Mutating an antibody Fv against ArdA

The target is the bacterial antirestriction protein ArdA: MRIYLLNNTKPYHDEDDGYSGDWFNCPINFDEVREKLGVENEEQVEIADYELPFHINTDTPIWEINALCRFVLEIDGTPIGNEMKAIQQKWFDSFEDFIDHKDEIRYYDVGDGAALAEYLICEENIFGEIPHELQKHIDYHSYGNELEMDDRYLFTTSGVFRYQ

The starting Fv, with heavy and light chains each numbered sequentially, is: VH: EVQLLESGGGLEQPGGSLRLSCVVSGFTVSSYAMNWVRQAPGKGLEWVAIILGKKGFTYHADSVKGRFTISRDDSKNTLFLQMNNLRAEDTAVYYCTTGDQDDYSGSFAFWGQGTLVTVSS VL: DIVMTQSPLSLPVSPGEPASISCRSTQSLLLNNKNFLDWYLQKPGQSPQLLIYLASNRASGVPDRFSGSGSGTYFTLKISRVEAEDFGVYYCVQQLVYPPTFGQGTKLEIK

Modelled complex:
């Protein structure tokens, strides 16, 4: 997570020496911005680019960006955090909407539809307890194909997610 | 110069509702994050909820999610906490708090004096 | 959630003596060479007040007898010479991720 900040009090130049800007890691330590860009306050900087898992505008306050980054840091290193772009694209209209509902997302550490089907049937007993002798005759691949087409499931390289 | 003044606390029964208010002066309530933090009698501090940004994004602690709603009225420069389905464990002094406008660390720099909510049968 | 653990929970001390309070987190609070830990004092009958931010920086108006140190998962608040107005409950809090989480408090009390 980082943003590119420009010192907007310096003359603009198109050549290699025309920009006074740098990348800063989020949450932003503004003392570093002051030192590196020679600025005193946020009014003297402009956001020119960003690498964030959420959308911002050029007028988004740095304080707000820092707060949103803390929500990302909470899920960092988790399966949901690793796949948050895909999760947002499938089920949510915004980063905020995703954060509000992230605890409703279930994660299954399985590789494909057949593995998910076996887990749901045999471990979670979604059809009730099935005798061991019958479990080996279930067509997990066929049921797994149905799960792969079910919009409540998202299949990723990190595993499978369910929302609703 | 910055002042936060809570009100709306009182005695309520389990399952009841209260609305807390926090009148803000010295800055605009929508221009920074506003928080509620509570303290049960003789206990420590617990963060409750935040509202932040121009769009008013809200987030609540798991212990109150679905029962409490943080909000604000920008025209009155006032922060609110709507508390529904109250439980005995919600008994606490409720503080509104915010950071310094020049501090990007997210510290709770300014606190109100608190308002007491008591939930008992 | 990041769990914050303070030690001791109660610290009897005579005025004029030094005091030291520790705080431990279940996850590192170090990011980009900053530690996102604050210290607060709550005097009897008062709201909490910020003492130390970013582990080691004194808030405005806080006497220099208060100092914070530590990094990562272990932090210390020191009072070089306890004054009468220093008695109360001290809290550490992490501000790295939401939700922010507080230690259980350390009561500094007259010995």
């Amino acid at each position: 997570m980082r943003i590119y900040l420009l010192n907007n009090t310096k003359p603009y130049h198109d050549e290699d020496d025309g920009y006074s800007g740098d990348w800063f890691n989020c949450p932003i330590n503004f003392d570093e911005v002051r030192e590196k860009l020679g600025v005193e306050n946020e009014e003297q900087v402009e956001i020119a680019d960003y690498e964030l898992p959420f959308h911002i505008n050029t007028d988004t306050p740095i304080w707000e960006i820092n707060a949103l980054c803390r929500f990302v840091l909470e899920i960092d290193g988790t399966p949901i955090g690793n796949e948050m772009k895909a999760i947002q694209q499938k089920w949510f209209d915004s980063f905020e909407d995703f954060i509000d509902h992230k605890d409703e997302i279930r994660y299954y550490d399985v590789g494909d539809g057949a593995a998910l089907a076996e887990y749901l049937i045999c471990e979670e007993n979604i059809f009730g307890e099935i005798p061991h002798e019958l479990q080996k005759h279930i067509d997990y691949h066929s049921y797994g194909n149905e799960l792969e087409m079910d919009d409540r499931y998202l299949f990723t390289t990190s595993g499978v997610f369910r929302y609703q | 110069e910055v002042q936060l003044l809570e009100s709306g606390g009182g005695l309520e029964q389990p399952g009841g509702s209260l609305r807390l208010s926090c009148v803000v002066s010295g800055f605009t309530v929508s221009s920074y994050a506003m928080n509620w933090v509570r303290q049960a009698p003789g206990k420590g501090l617990e963060w409750v909820a935040i509202i932040l940004g121009k769009k008013g994004f809200t987030y609540h602690a798991d212990s109150v999610k679905g029962r409490f709603t943080i909000s604000r009225d920008d025209s009155k420069n006032t922060l609110f906490l709507q508390m529904n389905n109250l439980r005995a464990e919600d008994t606490a002094v409720y503080y509104c708090t915010t950071g310094d406008q020049d501090d990007y660390s997210g510290s709770f720099a300014f606190w109100g004096q608190g308002t007491l909510v008591t939930v008992s049968s | 959630d990041i769990v914050m653990t303070q030690s001791p929970l109660s610290l009897p001390v005579s005025p004029g003596e030094p005091a030291s309070i520790s705080c431990r987190s279940t996850q590192s609070l170090l990011l980009n060479n900053k530690n996102f830990l604050d210290w607060y004092l709550q005097k009897p009958g008062q709201s909490p007040q910020l003492l130390i931010y970013l582990a080691s920086n004194r808030a405005s108006g806080v006497p220099d007898r208060f100092s914070g140190s530590g990094s990562g998962t272990y932090f210390t608040l020191k009072i070089s010479r306890v004054e009468a107005e220093d008695f109360g409950v001290y809290y550490c809090v992490q501000q790295l991720v939401y939700p922010p989480t507080f230690g259980q408090g350390t009561k500094l009390e007259i010995k």

All structures and binding outcomes here are computed, not measured.

The predicted affinity conferred by heavy Tyr32 to Leu, Phe57 to Arg and Tyr104 to Arg trails far behind that of the starting design, our first reference. In the reference, these rings lie against the target: Tyr32 on Trp63, Phe57 on Phe71, Glu96 and Ile99, and Tyr104 on Phe30 and Trp63. The mutant cannot be placed reliably, but charged arginines probably suit these largely nonpolar patches poorly.

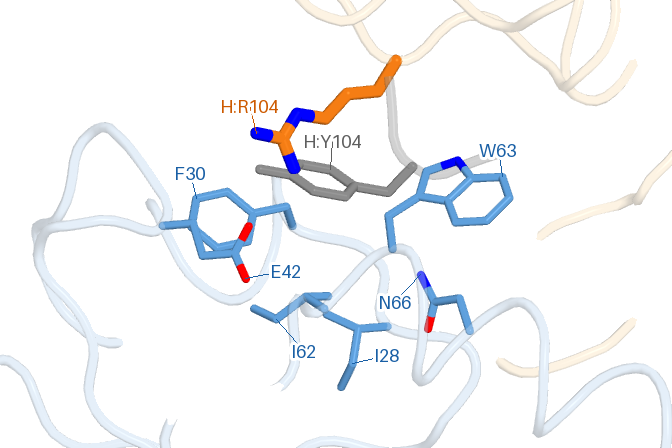
Heavy Tyr104 to Arg on the reference pose, with the old side chain gray, the new one orange, and target residues including Phe30 and Trp63 blue. Dashes in these pictures mark polar contacts in a single prediction; the text follows the consensus of the predictions, so the two can differ.

If I had to sum up the prediction for heavy Tyr32 to Arg alone, it would be much worse. The tyrosine's contact with target Trp63 is removed, and no trustworthy pose emerges to show what the arginine does, so the cause remains uncertain.

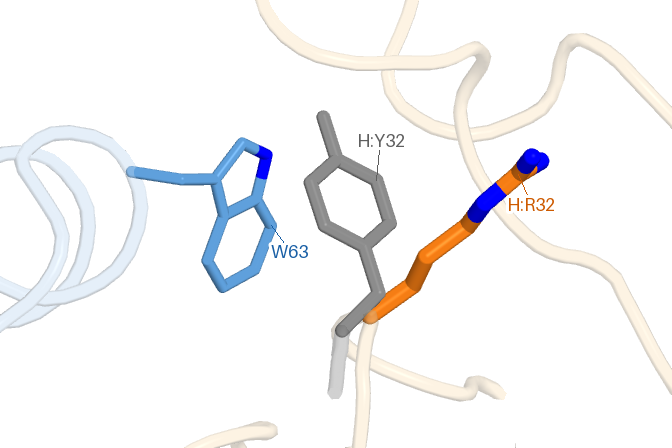
Heavy Tyr32 to Arg on the reference pose, beside target Trp63.

For heavy Gly106 to Asn with light Leu31 to Arg and Lys34 to Gln, predicted affinity improves. Light Arg31 keeps leucine's contact with target Leu73 and adds a salt bridge to target Asp76. Light Gln34 settles against target Asn29, which lysine only grazed, while heavy Asn106, like the glycine, just brushes target Arg70. The salt bridge plausibly helps, though it is not tested alone. This mutant becomes the reference.

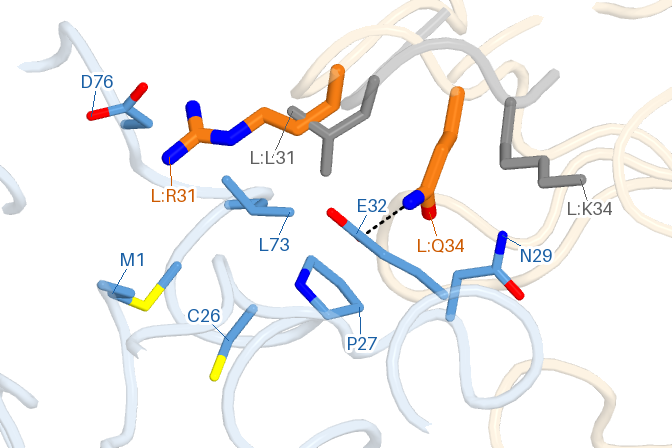
Light Leu31 to Arg and Lys34 to Gln, with target Pro27, Asn29, Leu73 and Asp76.

Against the target, heavy Ser31 to Ile and Leu52 to Asn with light Tyr53 to Trp and Tyr98 to Arg is predicted to perform far worse than the reference. Beforehand, the heavy Ser31 backbone hydrogen-bonds to target Trp63, and heavy Leu52 touches target Trp63 and Glu64. Light Tyr53 bonds to target Asp31, and light Tyr98 covers target Ala67, Arg70 and Phe71. Without a dependable new pose, I can only suspect lost nonpolar contact and repulsion from target Arg70.

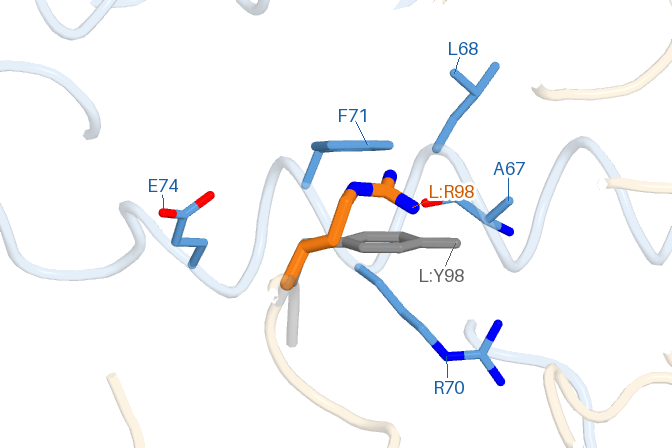
Light Tyr98 to Arg on the reference pose, near target Ala67, Arg70 and Phe71.

The computed verdict on heavy Ala33 to Val and Phe57 to Ile with light Tyr98 to Met is greatly worsened binding. Heavy Val33 still meets target Trp63, but heavy Ile57 retains only target Glu96, losing Phe71 and Ile99. Light Met98 keeps target Arg70 and Phe71 and adds a backbone-to-backbone hydrogen bond with Arg70, but loses Ala67. The heavy Ser105 backbone also lets go of that arginine. Aliphatic side chains seem unable to cover what the rings did.

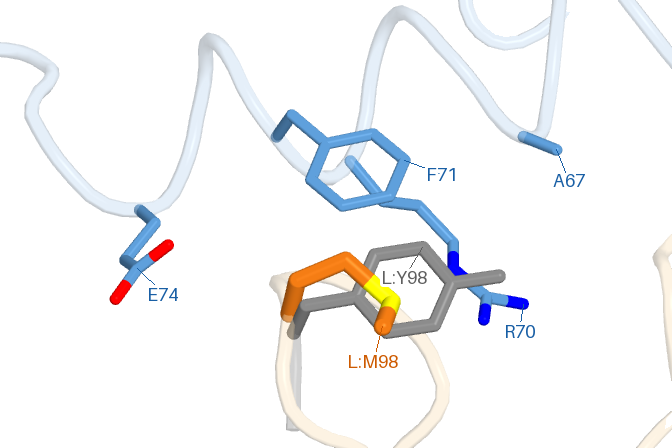
Light Tyr98 to Met, with target Ala67, Arg70, Phe71 and Glu74.

The affinity expected from heavy Ser105 to Thr with light Phe36 to Asn and Tyr98 to Ala falls far below the reference's. Heavy Ser105 bonds to target Arg70 through its backbone, which threonine could in principle preserve. The light mutations strip one ring from target Pro27 and another from target Ala67, Arg70 and Phe71. Lost packing seems the likelier explanation, although the mutant's placement is uncertain.

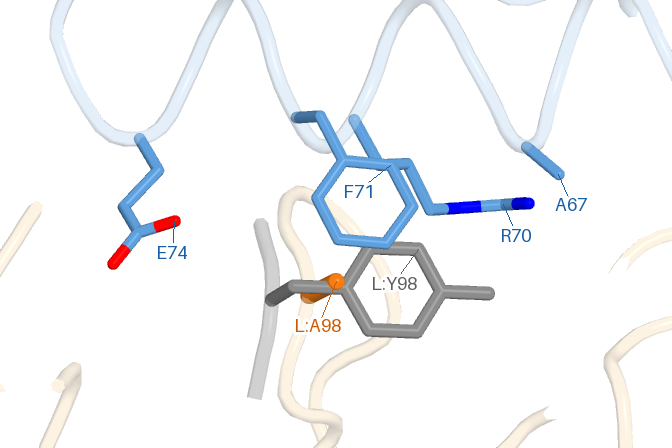
Light Tyr98 to Ala on the reference pose, facing target Ala67, Arg70 and Phe71.

Summing up heavy Ser31, Phe57 and Tyr104 each to Ile, plus light Tyr53 to Ser, I would call the prediction far worse. Two rings leave the target's patches around Phe71 and around Phe30, Ile62 and Trp63, and the tyrosine that reached target Asp31 is gone. No reliable complex results, which hints that hydrophobicity without the shape and reach of a ring is insufficient.

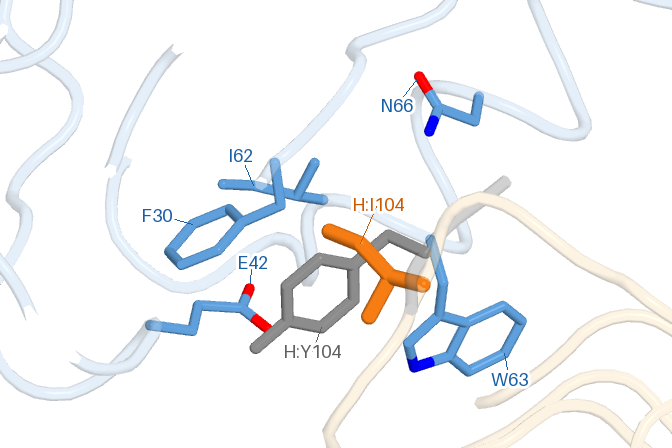
Heavy Tyr104 to Ile, with target Phe30, Glu42, Ile62, Trp63 and Asn66.

For light Gln95 to Asn, modelled affinity improves. The side chain shortens by one methylene, and the backbone keeps its hydrogen bond to target Arg70. Elsewhere, heavy Asn106 gains contact with target Ala67, while contacts from heavy Asp102, light Tyr53 and light Leu54 to target Arg34, Asp31 and Asn29, respectively, disappear. The Fv may be reseating, since the local contact does not explain the gain. Asn95 joins the reference.

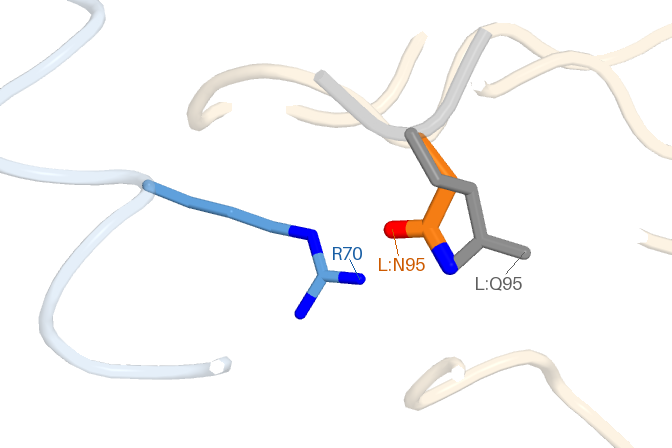
Light Gln95 to Asn, beside target Arg70.

Against ArdA, light Val97 to Arg performs worse than the reference in the prediction. Valine rests on target Leu73 and Glu74, whereas arginine keeps Leu73 and hydrogen-bonds to its backbone but loses Glu74. New polar contacts elsewhere, including a salt bridge from heavy Lys65 to target Asp103, do not compensate. The compact valine may simply fit better.

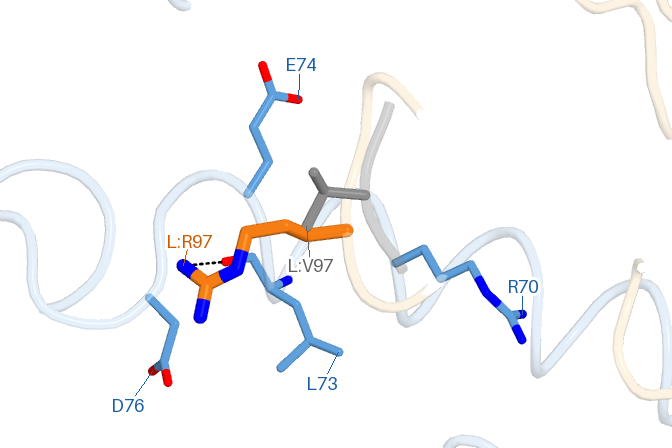
Light Val97 to Arg, with target Arg70, Leu73, Glu74 and Asp76.

The verdict on heavy Gly53 to Asn with light Gln34 to Val and Tyr98 to Val is sharply weakened predicted binding. Heavy Gly53 skims target Trp63 and Glu64, light Gln34 touches target Asn29 and bonds to the Pro27 backbone, and light Tyr98 lies on target Arg70 and Phe71. The new contacts are unresolved, but valine offers neither glutamine's amide nor tyrosine's broad face.

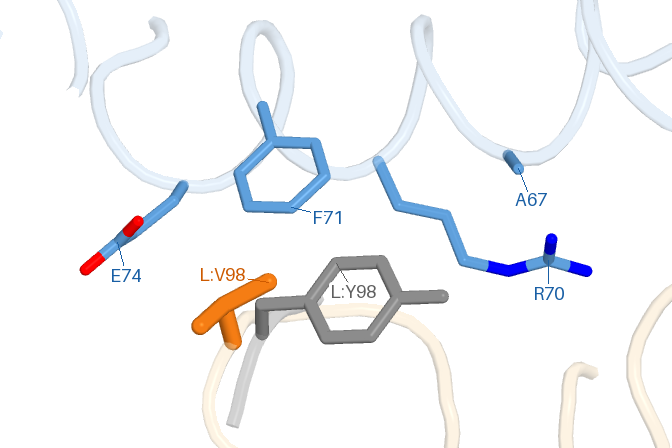
Light Tyr98 to Val on the reference pose, near target Arg70 and Phe71.

The computed affinity conferred by heavy Asn106 to Tyr trails that of the reference. By now the asparagine hydrogen-bonds to the target backbone at Trp63 and Ala67 and nestles against Ala67 and Arg70. Tyrosine makes no lasting target contact, and heavy Asp103 ends up near the like-charged target Asp31. The ring is probably too bulky to sit against this helix.

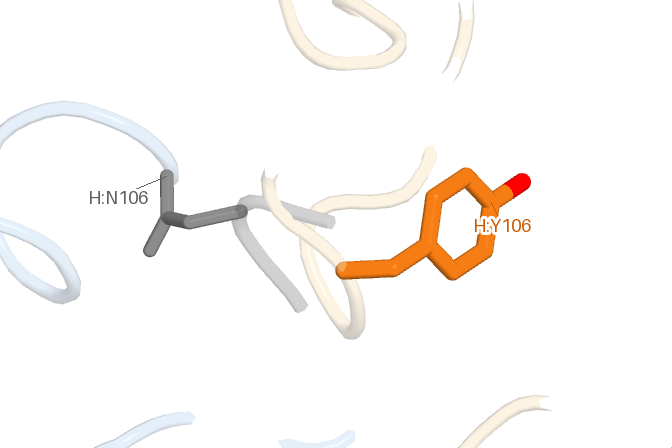
Heavy Asn106 to Tyr, with the reference laid onto the mutant's pose and no target residue near enough to draw.

My summary of heavy Leu52 to Arg and Gly53 to His with light Arg31 to Val and Tyr98 to Glu is a much worse prediction. The mutant gives up leucine's contact with target Leu68, the salt bridge to target Asp76 and the ring on target Arg70 and Phe71, while adding bulk near target Trp63 and Glu64. With no credible pose, I cannot apportion the blame.

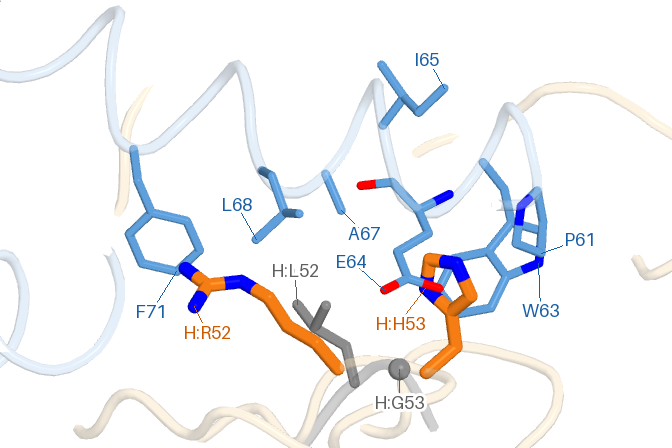
Heavy Leu52 to Arg and Gly53 to His on the reference pose, with target Trp63, Glu64 and Leu68.

For heavy Gly99 to Gln with light Arg31 to Leu, Gln34 to Ala and Asn95 to Gln, predicted affinity holds about steady. The salt bridge to target Asp76 and the hydrogen bond to target Pro27 go, and light Ala34 scarcely reaches target Asn29. In exchange, heavy Gln99 newly meets target Trp63, light Leu31 covers target Pro27 and Leu73, and light Gln95 adds packing and a side-chain hydrogen bond to target Arg70. Gains and losses apparently cancel, and the reference stays.

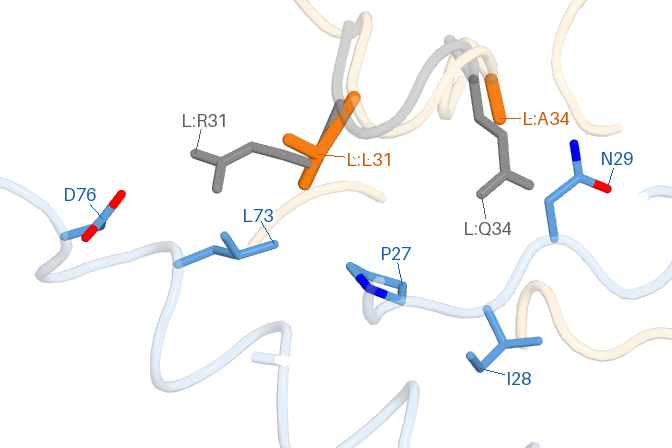
Light Arg31 to Leu and Gln34 to Ala, with target Pro27, Asn29, Leu73 and Asp76.

Against the target, heavy Tyr32 to Arg, Gly99 to Met and Asp103 to Ser with light Asn33 to Gly is predicted to outperform the reference. Heavy Met99 lies against target Trp63, where glycine had no stable contact, and its flexible nonpolar chain should suit an indole. Heavy Arg32 and Ser103 only graze that ring, and light position 33 stays out of contact. Heavy Thr58 and Tyr104 gain hydrogen bonds to target Glu96 and Glu42, respectively, while heavy Tyr59 loses its bond to target Lys102.

Heavy Arg32, so damaging alone, is accommodated here, perhaps because the tyrosine had already drifted from target Trp63 and Met99 now covers it. No single mutation can take the credit, and all four enter the reference.

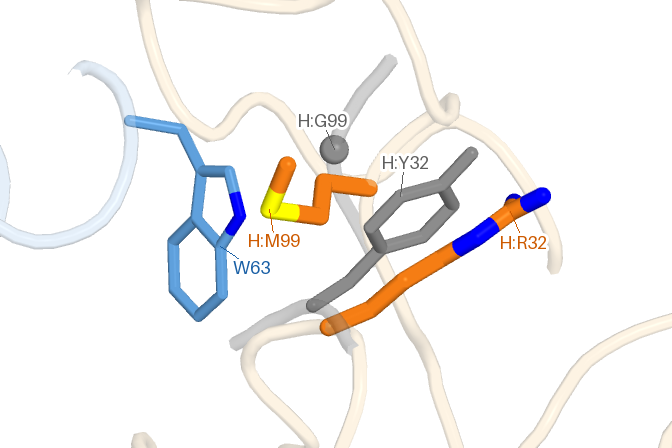
Heavy Tyr32 to Arg and Gly99 to Met, beside target Trp63.

The modelled verdict on heavy Arg32 to Tyr, Gly56 to Asn and Asn106 to Gly is worsened binding. Tyr32 regains target Trp63, but Asn56 loses glycine's faint contact with target Glu96, and Gly106 brushes only target Arg70, where asparagine also skimmed Trp63, Asn66 and Ala67. Heavy Leu52 leaves target Trp63, and heavy Phe57 leaves target Leu68 and Phe95. That lost packing may outweigh a new salt bridge from heavy Lys55 to target Glu96. The reference is unchanged.

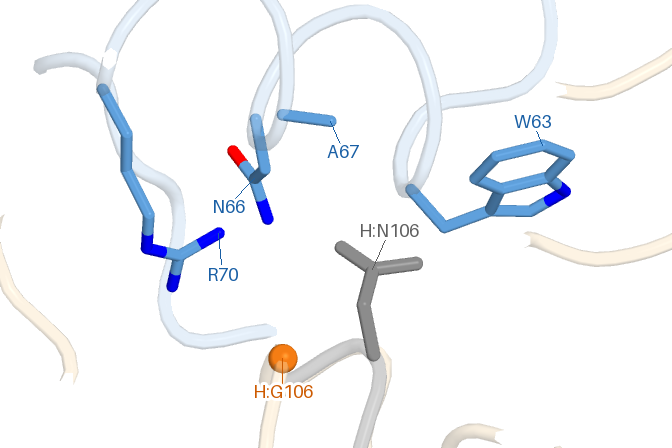
Heavy Asn106 to Gly, with target Trp63, Asn66, Ala67 and Arg70.

The best design carries heavy Tyr32 to Arg, Gly99 to Met, Asp103 to Ser and Gly106 to Asn, with light Leu31 to Arg, Asn33 to Gly, Lys34 to Gln and Gln95 to Asn. It has a confidently modelled interface and is predicted to bind far better than the start: VH: EVQLLESGGGLEQPGGSLRLSCVVSGFTVSSRAMNWVRQAPGKGLEWVAIILGKKGFTYHADSVKGRFTISRDDSKNTLFLQMNNLRAEDTAVYYCTTMDQDSYSNSFAFWGQGTLVTVSS VL: DIVMTQSPLSLPVSPGEPASISCRSTQSLLRNGQNFLDWYLQKPGQSPQLLIYLASNRASGVPDRFSGSGSGTYFTLKISRVEAEDFGVYYCVQNLVYPPTFGQGTKLEIK

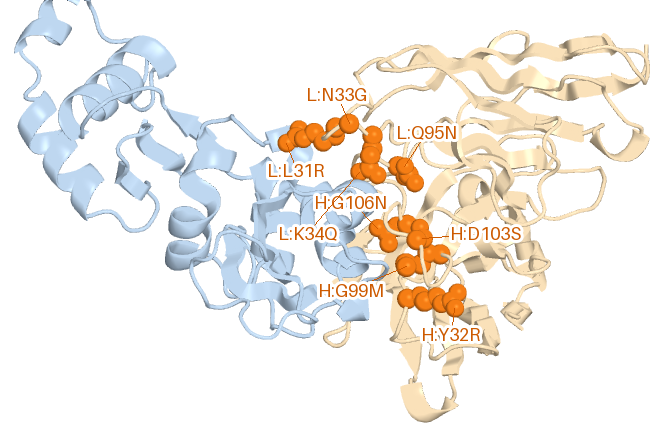
The final complex, with ArdA pale blue, the Fv pale orange and side chains that differ from the start as orange spheres.

The predictions favor broad nonpolar coverage of ArdA. That means aromatic rings at heavy 57 and 59 and light 98 around target Phe71, another at heavy 104 against target Phe30 and Ile62, and heavy Ala33, Leu52 and Met99 around target Trp63. Polar contacts complete the site: the heavy Ser105 and light Asn95 backbones hold target Arg70, light Arg31 pairs with target Asp76, and light Asn32 and Gln34 meet the target loop from Asn25 to Asn29.

Single mutations favor compact side chains along the target's Arg70 helix: Asn over Gln at light 95, Val over Arg at light 97, and Asn over Tyr at heavy 106. The predictions also discourage trading packing for extra charged contacts and, above all, replacing heavy Phe57, heavy Tyr104 or light Tyr98. None of those three is mutated alone, but every mutant lacking one is predicted to bind far worse.